Tuning an antibody against an LprI-domain protein

The target is a lysozyme inhibitor LprI N-terminal domain-containing protein from Roseobacteraceae: MTAAALLFALPLTIAARADTISERQLSADYAVCLGRLTAVTEHMWLMQDPLADALALRRDWVKALYDATRLLLPGDTPLREQHMMLRIRARRDQEQLLEAGAFSKDSRRARMAEATATRQLFTCHQLVTR

The starting antibody Fv has these variable domains: VH: EVKLEESGGGLVQPGGSLKLSCAASGFTFDEYILSWVRQTPDKRLELVAATFEIVGLNYYPDSVKGRFTISRDRAKNTLYLQMSSLKSEDTAMYYCTRRSIFGYHLLDYWGQGTLVTVSA VL: DIVMTQSQKFMSTSVGDRVTVTCKASQNVGNRLAWYQQKPGQSPKGLIYSASNRASGVPDRFIGSGSGTDFTLTISNVQSGDLAEYFCQQSYSEPLTFGAGTKLELK

Predicted complex (target, then binder):
């Protein structure tokens, strides 16, 4: 085996693994943000917030990004299940924060929950506006 | 401690322009809905601009649409209101205000205001 | 735009009294109603949100009530520090709109 053949094989193998890891993390980030935006838009519609429709457009944009990055992943069942669980967990966690912020009788807990929900939503905004 | 500090008010002729600033501190500037509310000499309050950074939208009522522009400078934690084609009806105290995206129904912090007088 | 009407521009009262400020919306706004206090020479300060919830640090003597189109702010045991103008604001739809204000004065 020639040294040239070994050198070409090694860099391509490393590059392929790095791209796959980056794609998995990006898809996971979009899954989390899709869950959060779903919870926020549902909450805003329930509260009749005039921003609800604008935020739903942001949710739909993140869904398109999530769907696109998933096409770049291996089609194995455990990875797809992981990302589905991330989305479901993120939606539920965001719902709990929004409920506490809106309805908790403990004003400190309500303010902390609202601040956390706001920061988590802004992180998703930063992800899609880079 | 949350602080909002307006500046840039003054006397201007009709048709003129003016740029207001609001320095913000004590909170993560980009995470909130920021707004300009004016109070006319008869004490009426009117929202004249809001920026919804999280969704990338700005709102203006018809009374100022096309004449006023809201913007942010994230590096300076400063909100701006660019006013043009000013009319005597725009004479007011201009307040910078903050609201949570989820506490949309209450403007929880207000600056001290900056006075704009539009007079021939 | 939703028009908010505060029919009384001025109200006279005495320390220890109960006073009720009214606000009417031109359409049903549910409970999406806030109240603000503005003392002379100061910026507005939030008192009530969602019709009846007191903002942090607001004394129990400030009581918001109502839903739909008719809302009230009741101030029990009026203090001299309550001399201010009171504004209602609907938060149901953009643009957010305010009542014209009710000024509370001591006799």
């Amino acid at each position: 085996m020639t040294a040239a053949a070994l050198l070409f094989a090694l860099p391509l193998t490393i590059a392929a693994r790095a791209d796959t890891i980056s794609e998995r993390q990006l898809s996971a980030d979009y899954a989390v943000c899709l869950g959060r935006l779903t919870a926020v838009t549902e909450h805003m519609w329930l509260m009749q917030d005039p921003l609800a429709d604008a935020l739903a457009l942001r949710r739909d944009w993140v869904k398109a990004l999530y769907d696109a990055t998933r096409l770049l992943l291996p089609g194995d069942t455990p990875l797809r299940e992981q990302h589905m669980m991330l989305r479901i967990r993120a939606r539920r966690d965001q719902e709990q924060l929004l409920e506490a912020g809106a309805f908790s009788k403990d004003s400190r807990r309500a303010r902390m929950a609202e601040a956390t929900a706001t920061r988590q939503l802004f992180t998703c905004h930063q992800l899609v506006t880079r | 401690e949350v602080k909002l500090e307006e500046s840039g008010g003054g006397l201007v002729q009709p048709g003129g322009s003016l740029k207001l600033s609001c320095a913000a501190s004590g909170f993560t500037f980009d995470e909130y809905i920021l707004s300009w509310v004016r109070q006319t000499p008869d004490k009426r309050l009117e929202l004249v601009a809001a920026t919804f950074e999280i969704v990338g939208l700005n709102y203006y009522p018809d009374s100022v649409k096309g004449r006023f522009t809201i913007s942010r400078d994230r590096a300076k934690n400063t909100l701006y209101l660019q006013m043009s084609s000013l009319k005597s009806e725009d004479t007011a105290m201009y307040y910078c205000t903050r609201r949570s995206i989820f506490g949309y129904h209450l403007l929880d912090y207000w600056g001290q205001g900056t006075l704009v007088t539009v007079s021939a | 735009d939703i028009v908010m009407t505060q029919s009384q521009k001025f109200m006279s009262t005495s320390v220890g009294d109960r006073v009720t400020v009214t606000c009417k919306a031109s359409q049903n706004v549910g409970n999406r109603l806030a109240w603000y206090q503005q003392k002379p020479g100061q910026s507005p300060k939030g008192l009530i949100y969602s019709a009846s919830n007191r903002a942090s640090g607001v004394p129990d003597r400030f009581i918001g009530s109502g839903s739909g189109t008719d809302f009230t702010l009741t101030i029990s045991n009026v203090q001299s520090g309550d001399l201010a103008e009171y504004f209602c604001q609907q938060s149901y739809s953009e643009p957010l709109t305010f009542g014209a204000g009710t000024k509370l004065e001591l006799k």

The site is mostly helical, with a loop from Gln48 to Pro50, and mixes nonpolar and charged side chains. Antibody residues are marked HC (heavy chain) or LC (light chain), numbered sequentially along each; unmarked residues are the target's. Each round is compared with the baseline, the best design so far. However plausible, all structures and binding effects here are computed, not measured.

Is the HC S100R variant a weaker or stronger partner for the target?

Result: Stronger, by prediction. In CDR-H3, HC Ser100 hydrogen-bonds to Glu114, whereas arginine forms a salt bridge with it. Charge pairing probably explains the gain, though the pose also shifts, bringing HC Phe52 against Met44 and Leu121. This becomes the baseline.

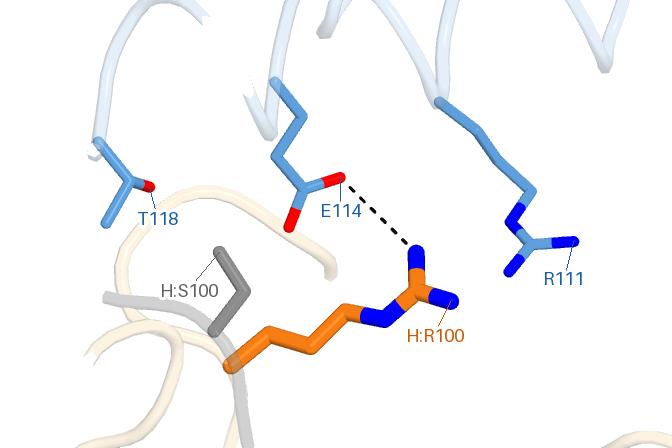
HC S100R near Arg111, Glu114 and Thr118, with the old side chain gray, the new one orange and target residues blue. Throughout, dashed lines are the polar contacts of just the one model drawn; only those that persist from model to model count as bonds in the text.

Does HC E53D+R100S+H105I weaken or strengthen binding?

Result: It weakens predicted binding greatly. HC Asp53, shorter than glutamate, loses the backbone hydrogen bond to His125, and HC position 105 trades Pro50 for Asp49. Restoring HC Ser100 removes the Glu114 salt bridge, a likely contributor, although the three effects cannot be separated.

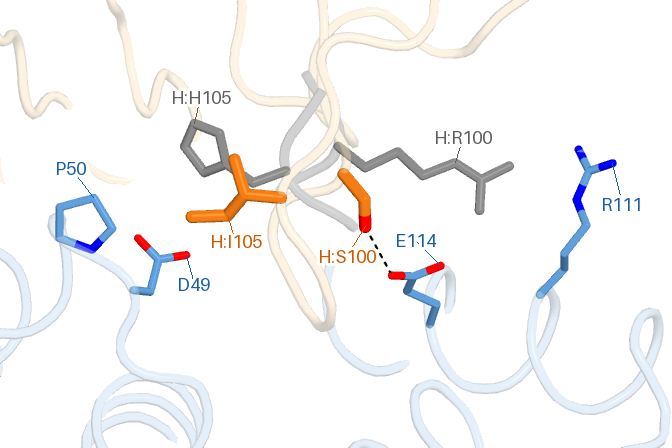
HC H105I and R100S with Asp49, Pro50, Arg111 and Glu114.

Is HC L57I positive, negative or null for affinity?

Result: Null, the prediction suggests. Both isomers rest against Ala54 and Leu55, so this CDR-H2 position seems tolerant of either branching pattern. The baseline keeps leucine.

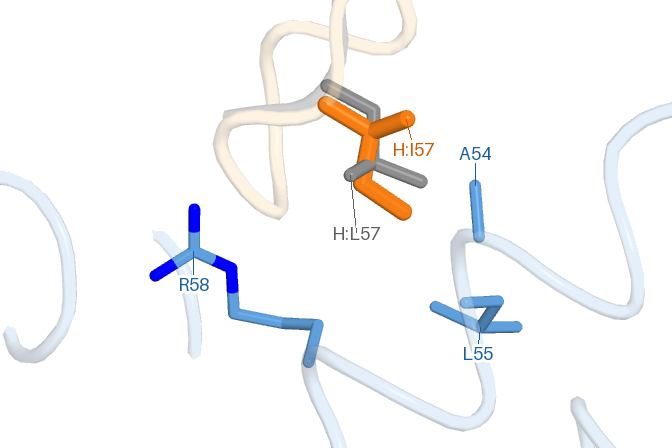
HC L57I beside Ala54, Leu55 and Arg58.

Does HC I54V make a weaker or stronger partner?

Result: Weaker, as modelled. HC Ile54 lies against Leu121 and Phe122, with a backbone hydrogen bond to His125. Valine keeps Phe122 and picks up Thr118 but loses the other two, suggesting that isoleucine's extra carbon helps seat CDR-H2 on this helix.

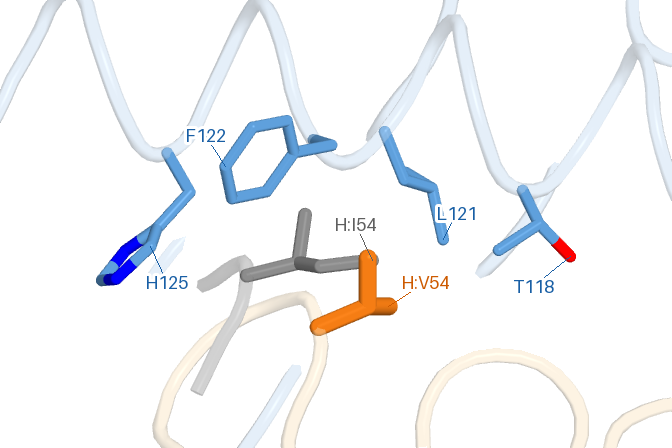
HC I54V with Thr118, Leu121, Phe122 and His125.

Does HC F52L weaken or strengthen binding?

Result: It is predicted to weaken it sharply. The ring of HC Phe52 covers Met44 and Leu121, and this baseline may depend on that nonpolar bulk. With leucine the complex cannot be placed reliably, so its new contacts are unknown.

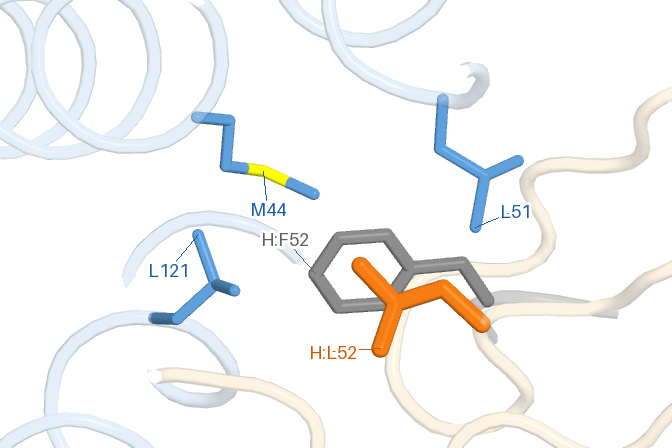
HC F52L near Met44, Leu51 and Leu121.

How does HC R99H rate for affinity: positive, negative or null?

Result: Strongly negative, by prediction. HC Arg99 in CDR-H3 forms a salt bridge with Asp49 on the target's loop. Histidine, shorter and mostly uncharged, holds no lasting contact, and the pose moves. Losing the charge pair is the probable cause.

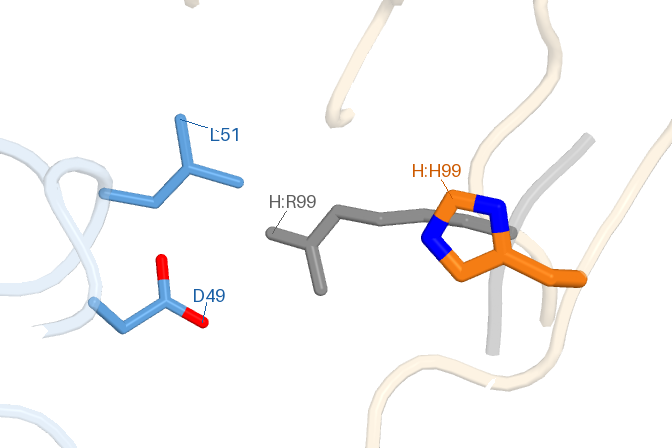
HC R99H with Asp49 and Leu51.

Is the HC F52L+G56D + LC E94V variant a weaker or stronger partner?

Result: Stronger in the model, even though HC F52L fares so badly alone. HC Leu52 only grazes Met44, Leu51 and Leu121, and HC Asp56 gives up glycine's backbone hydrogen bond to Arg58. LC Val94 in CDR-L3 meets Pro50 as glutamate did. The pose shifts, bringing HC Tyr59 onto Pro50, HC Ile54 onto Thr118 and HC Val55 onto His125.

Valine may suit proline's nonpolar ring better, and it removes a negative charge near Asp49, but no substitution can be credited individually. All three join the baseline.

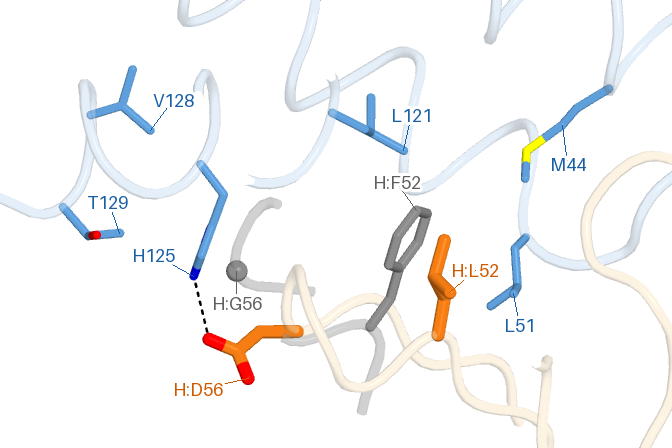
HC F52L and G56D with Met44, Leu51, Leu121, His125, Val128 and Thr129.

Does HC I33V+R99Y+Y104L weaken or strengthen binding?

Result: Predicted binding weakens. HC Val33 in CDR-H1 retains Leu51, but HC Tyr99 reduces the Asp49 salt bridge to a hydrogen bond and packing, and HC Leu104 keeps Met47 while losing Phe103. Backbone hydrogen bonds from CDR-H3 to Glu114 also disappear. Any of these losses could contribute.

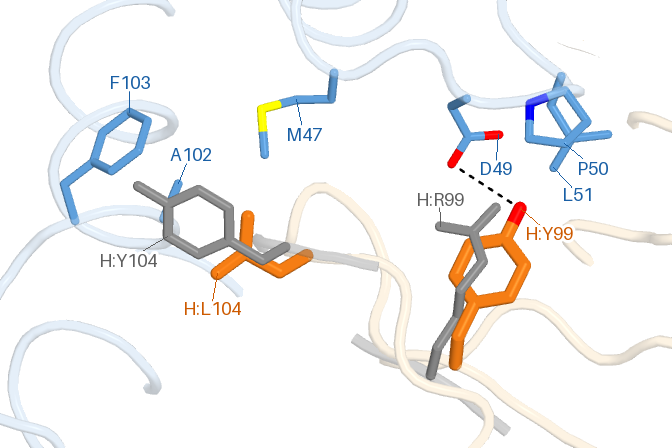
HC R99Y and Y104L with Met47, Asp49, Pro50, Leu51, Ala102 and Phe103.

Is HC I101P positive, negative or null for affinity?

Result: Null, going by the prediction. HC Ile101 touches Thr118 and hydrogen-bonds to Glu114 through its backbone. Proline has no amide hydrogen to donate and leans on Glu114 instead, while HC Phe102 gains Met44. New packing may offset the lost bonding. Isoleucine stays.

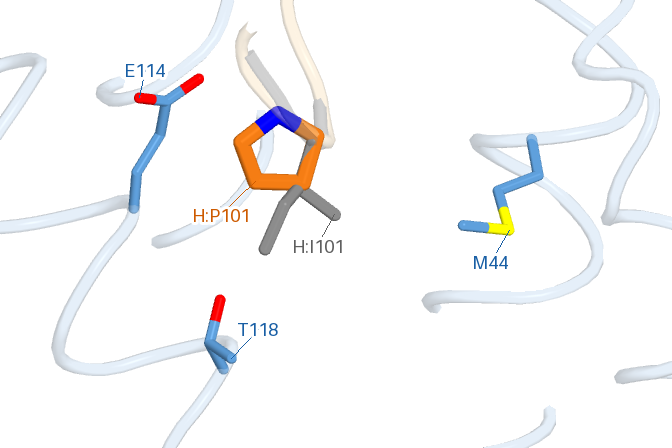
HC I101P near Met44, Glu114 and Thr118.

Is the HC E31D+L57I+Y104L variant a weaker or stronger partner?

Result: Weaker, the model indicates. HC Asp31 loses glutamate's marginal contact with Glu114, HC Ile57 adds Leu51, and HC Leu104 again lacks the contact with Phe103. Since HC L57I was neutral earlier, the missing aromatic ring is a reasonable suspect, though never tested alone.

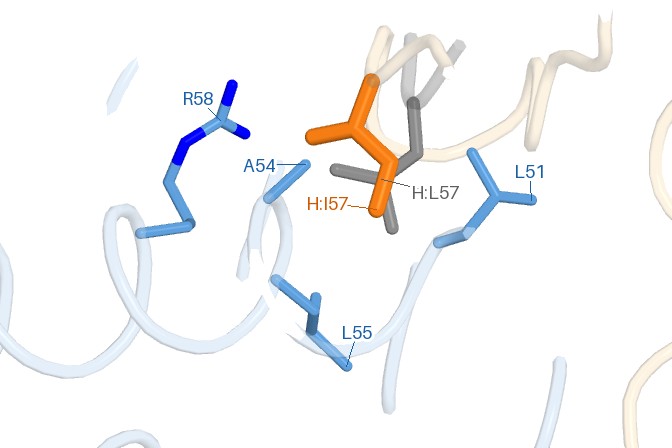
HC L57I with Leu51, Ala54, Leu55 and Arg58.

Does HC R99Y alone weaken or strengthen binding?

Result: It weakens modelled binding severely. Tyrosine reaches Asp49 and hydrogen-bonds to it, yet apparently cannot substitute for a positive charge. HC Ile101 also loses its hold on Glu114 and Thr118. The contacts do not explain why the earlier triple containing this substitution suffers less.

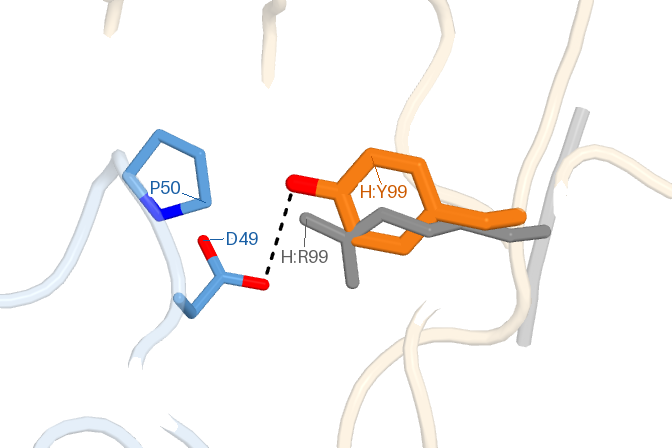
HC R99Y beside Asp49 and Pro50.

How does HC R99M rate for affinity?

Result: Strongly negative in the prediction, with no dependable pose. Methionine is long and flexible like arginine but cannot form a salt bridge with Asp49. Together with histidine and tyrosine, it points to charge as the key requirement.

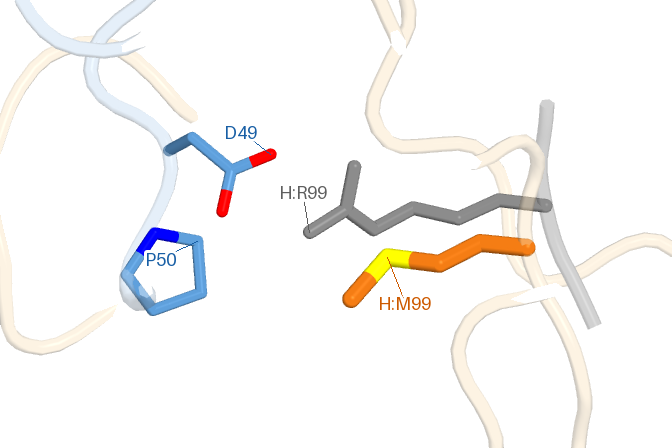
HC R99M beside Asp49 and Pro50.

Does HC I101N make a weaker or stronger partner?

Result: Weaker, by computation. Asparagine hydrogen-bonds to Thr118 where isoleucine packed, and the backbone bond to Glu114 goes. Neighbouring HC Phe102 loses packing against His43 and Glu114. Because proline also lacks that backbone bond yet holds steady, the polar side chain seems the likelier problem.

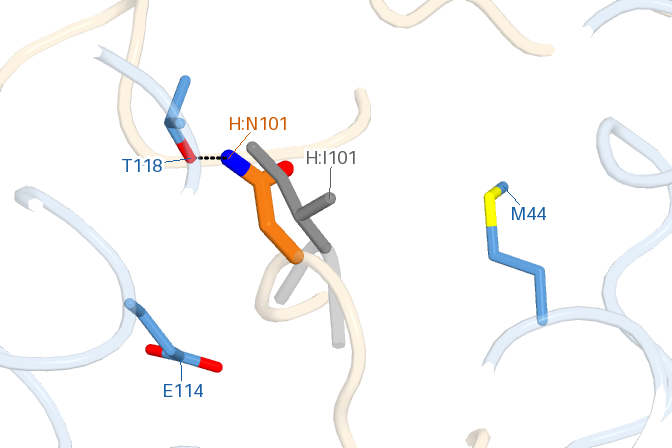
HC I101N near Met44, Glu114 and Thr118.

Does HC R100S+G103D+Y104H weaken or strengthen binding?

Result: A large weakening is predicted. HC Ser100 forfeits the Glu114 salt bridge, which removing arginine's positive charge from near Arg111 does not appear to repay. HC Asp103, like glycine, only brushes the target, and HC His104 lets go of both Met47 and Phe103. Blame cannot be divided among them.

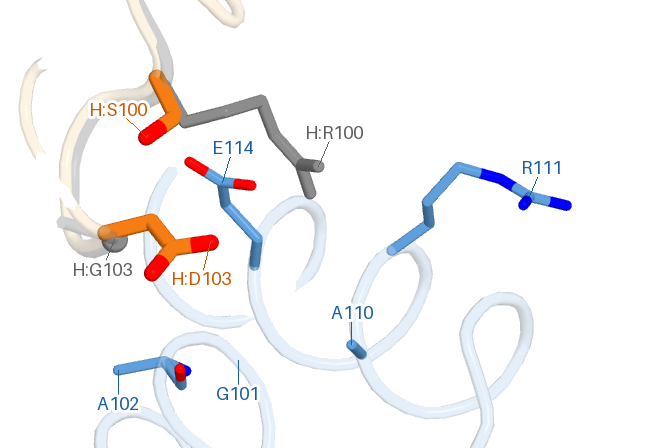
HC R100S and G103D with Gly101, Ala102, Ala110, Arg111 and Glu114.

Is HC V55G+F102W + LC L96T positive, negative or null for affinity?

Result: Strongly negative, as computed. HC Gly55 makes backbone hydrogen bonds to Arg58 and His125 but loses valine's packing on Leu121 and His125. HC Trp102 occupies phenylalanine's site among Val40, Leu98 and Ala117 and hydrogen-bonds to Thr118, while losing His43 and the backbone bond to Glu114. LC Thr96 leaves Pro50. Lost nonpolar packing and an oversized ring are both possible causes.

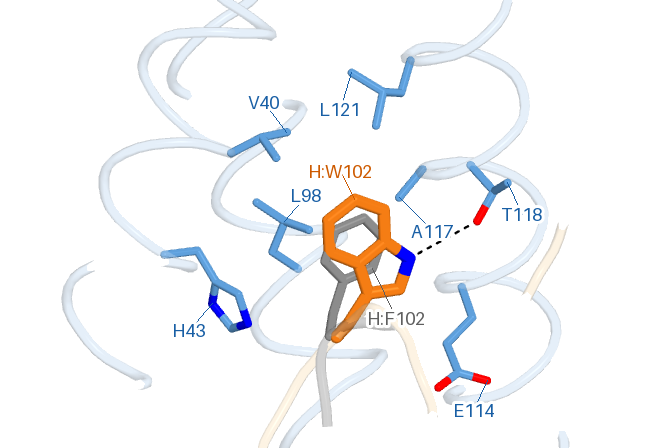
HC F102W with Val40, His43, Leu98, Glu114, Ala117, Thr118 and Leu121.

The best design carries HC F52L+G56D+S100R + LC E94V and is predicted to bind far better than the start, with a confidently modelled interface.

Its sequences are: VH: EVKLEESGGGLVQPGGSLKLSCAASGFTFDEYILSWVRQTPDKRLELVAATLEIVDLNYYPDSVKGRFTISRDRAKNTLYLQMSSLKSEDTAMYYCTRRRIFGYHLLDYWGQGTLVTVSA VL: DIVMTQSQKFMSTSVGDRVTVTCKASQNVGNRLAWYQQKPGQSPKGLIYSASNRASGVPDRFIGSGSGTDFTLTISNVQSGDLAEYFCQQSYSVPLTFGAGTKLELK

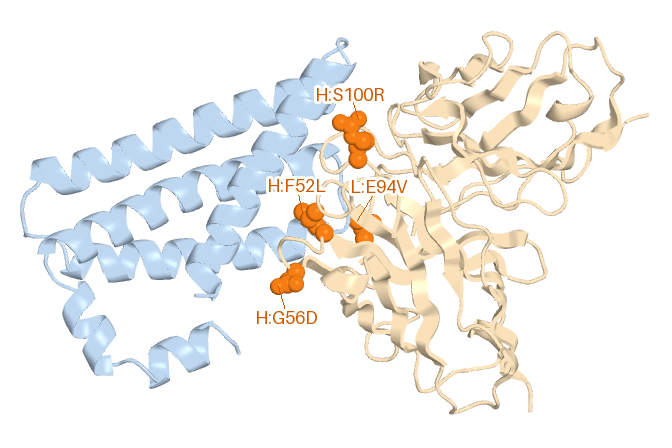
The final complex, with the target pale blue, the antibody pale orange and side chains that differ from the start as orange spheres.

The predictions favor two arginines in CDR-H3: HC Arg99 facing Asp49 and HC Arg100 facing Glu114. Beside them, they favor a nonpolar residue at HC position 101 and, on evidence from combined substitutions only, HC Phe102 among Val40, His43, Leu98 and Ala117, and HC Tyr104 against Met47 and Phe103.

Branched nonpolar side chains suit much of the remaining modelled interface: HC Ile54 on Thr118 and Phe122, HC Val55 on Leu121 and His125, leucine or isoleucine at HC position 57 on Ala54 and Leu55, and LC Val94 and LC Leu96 around Pro50.

The predictions argue against neutralizing either arginine, shortening HC Ile54, placing asparagine at HC position 101, or making HC F52L without its companion substitutions.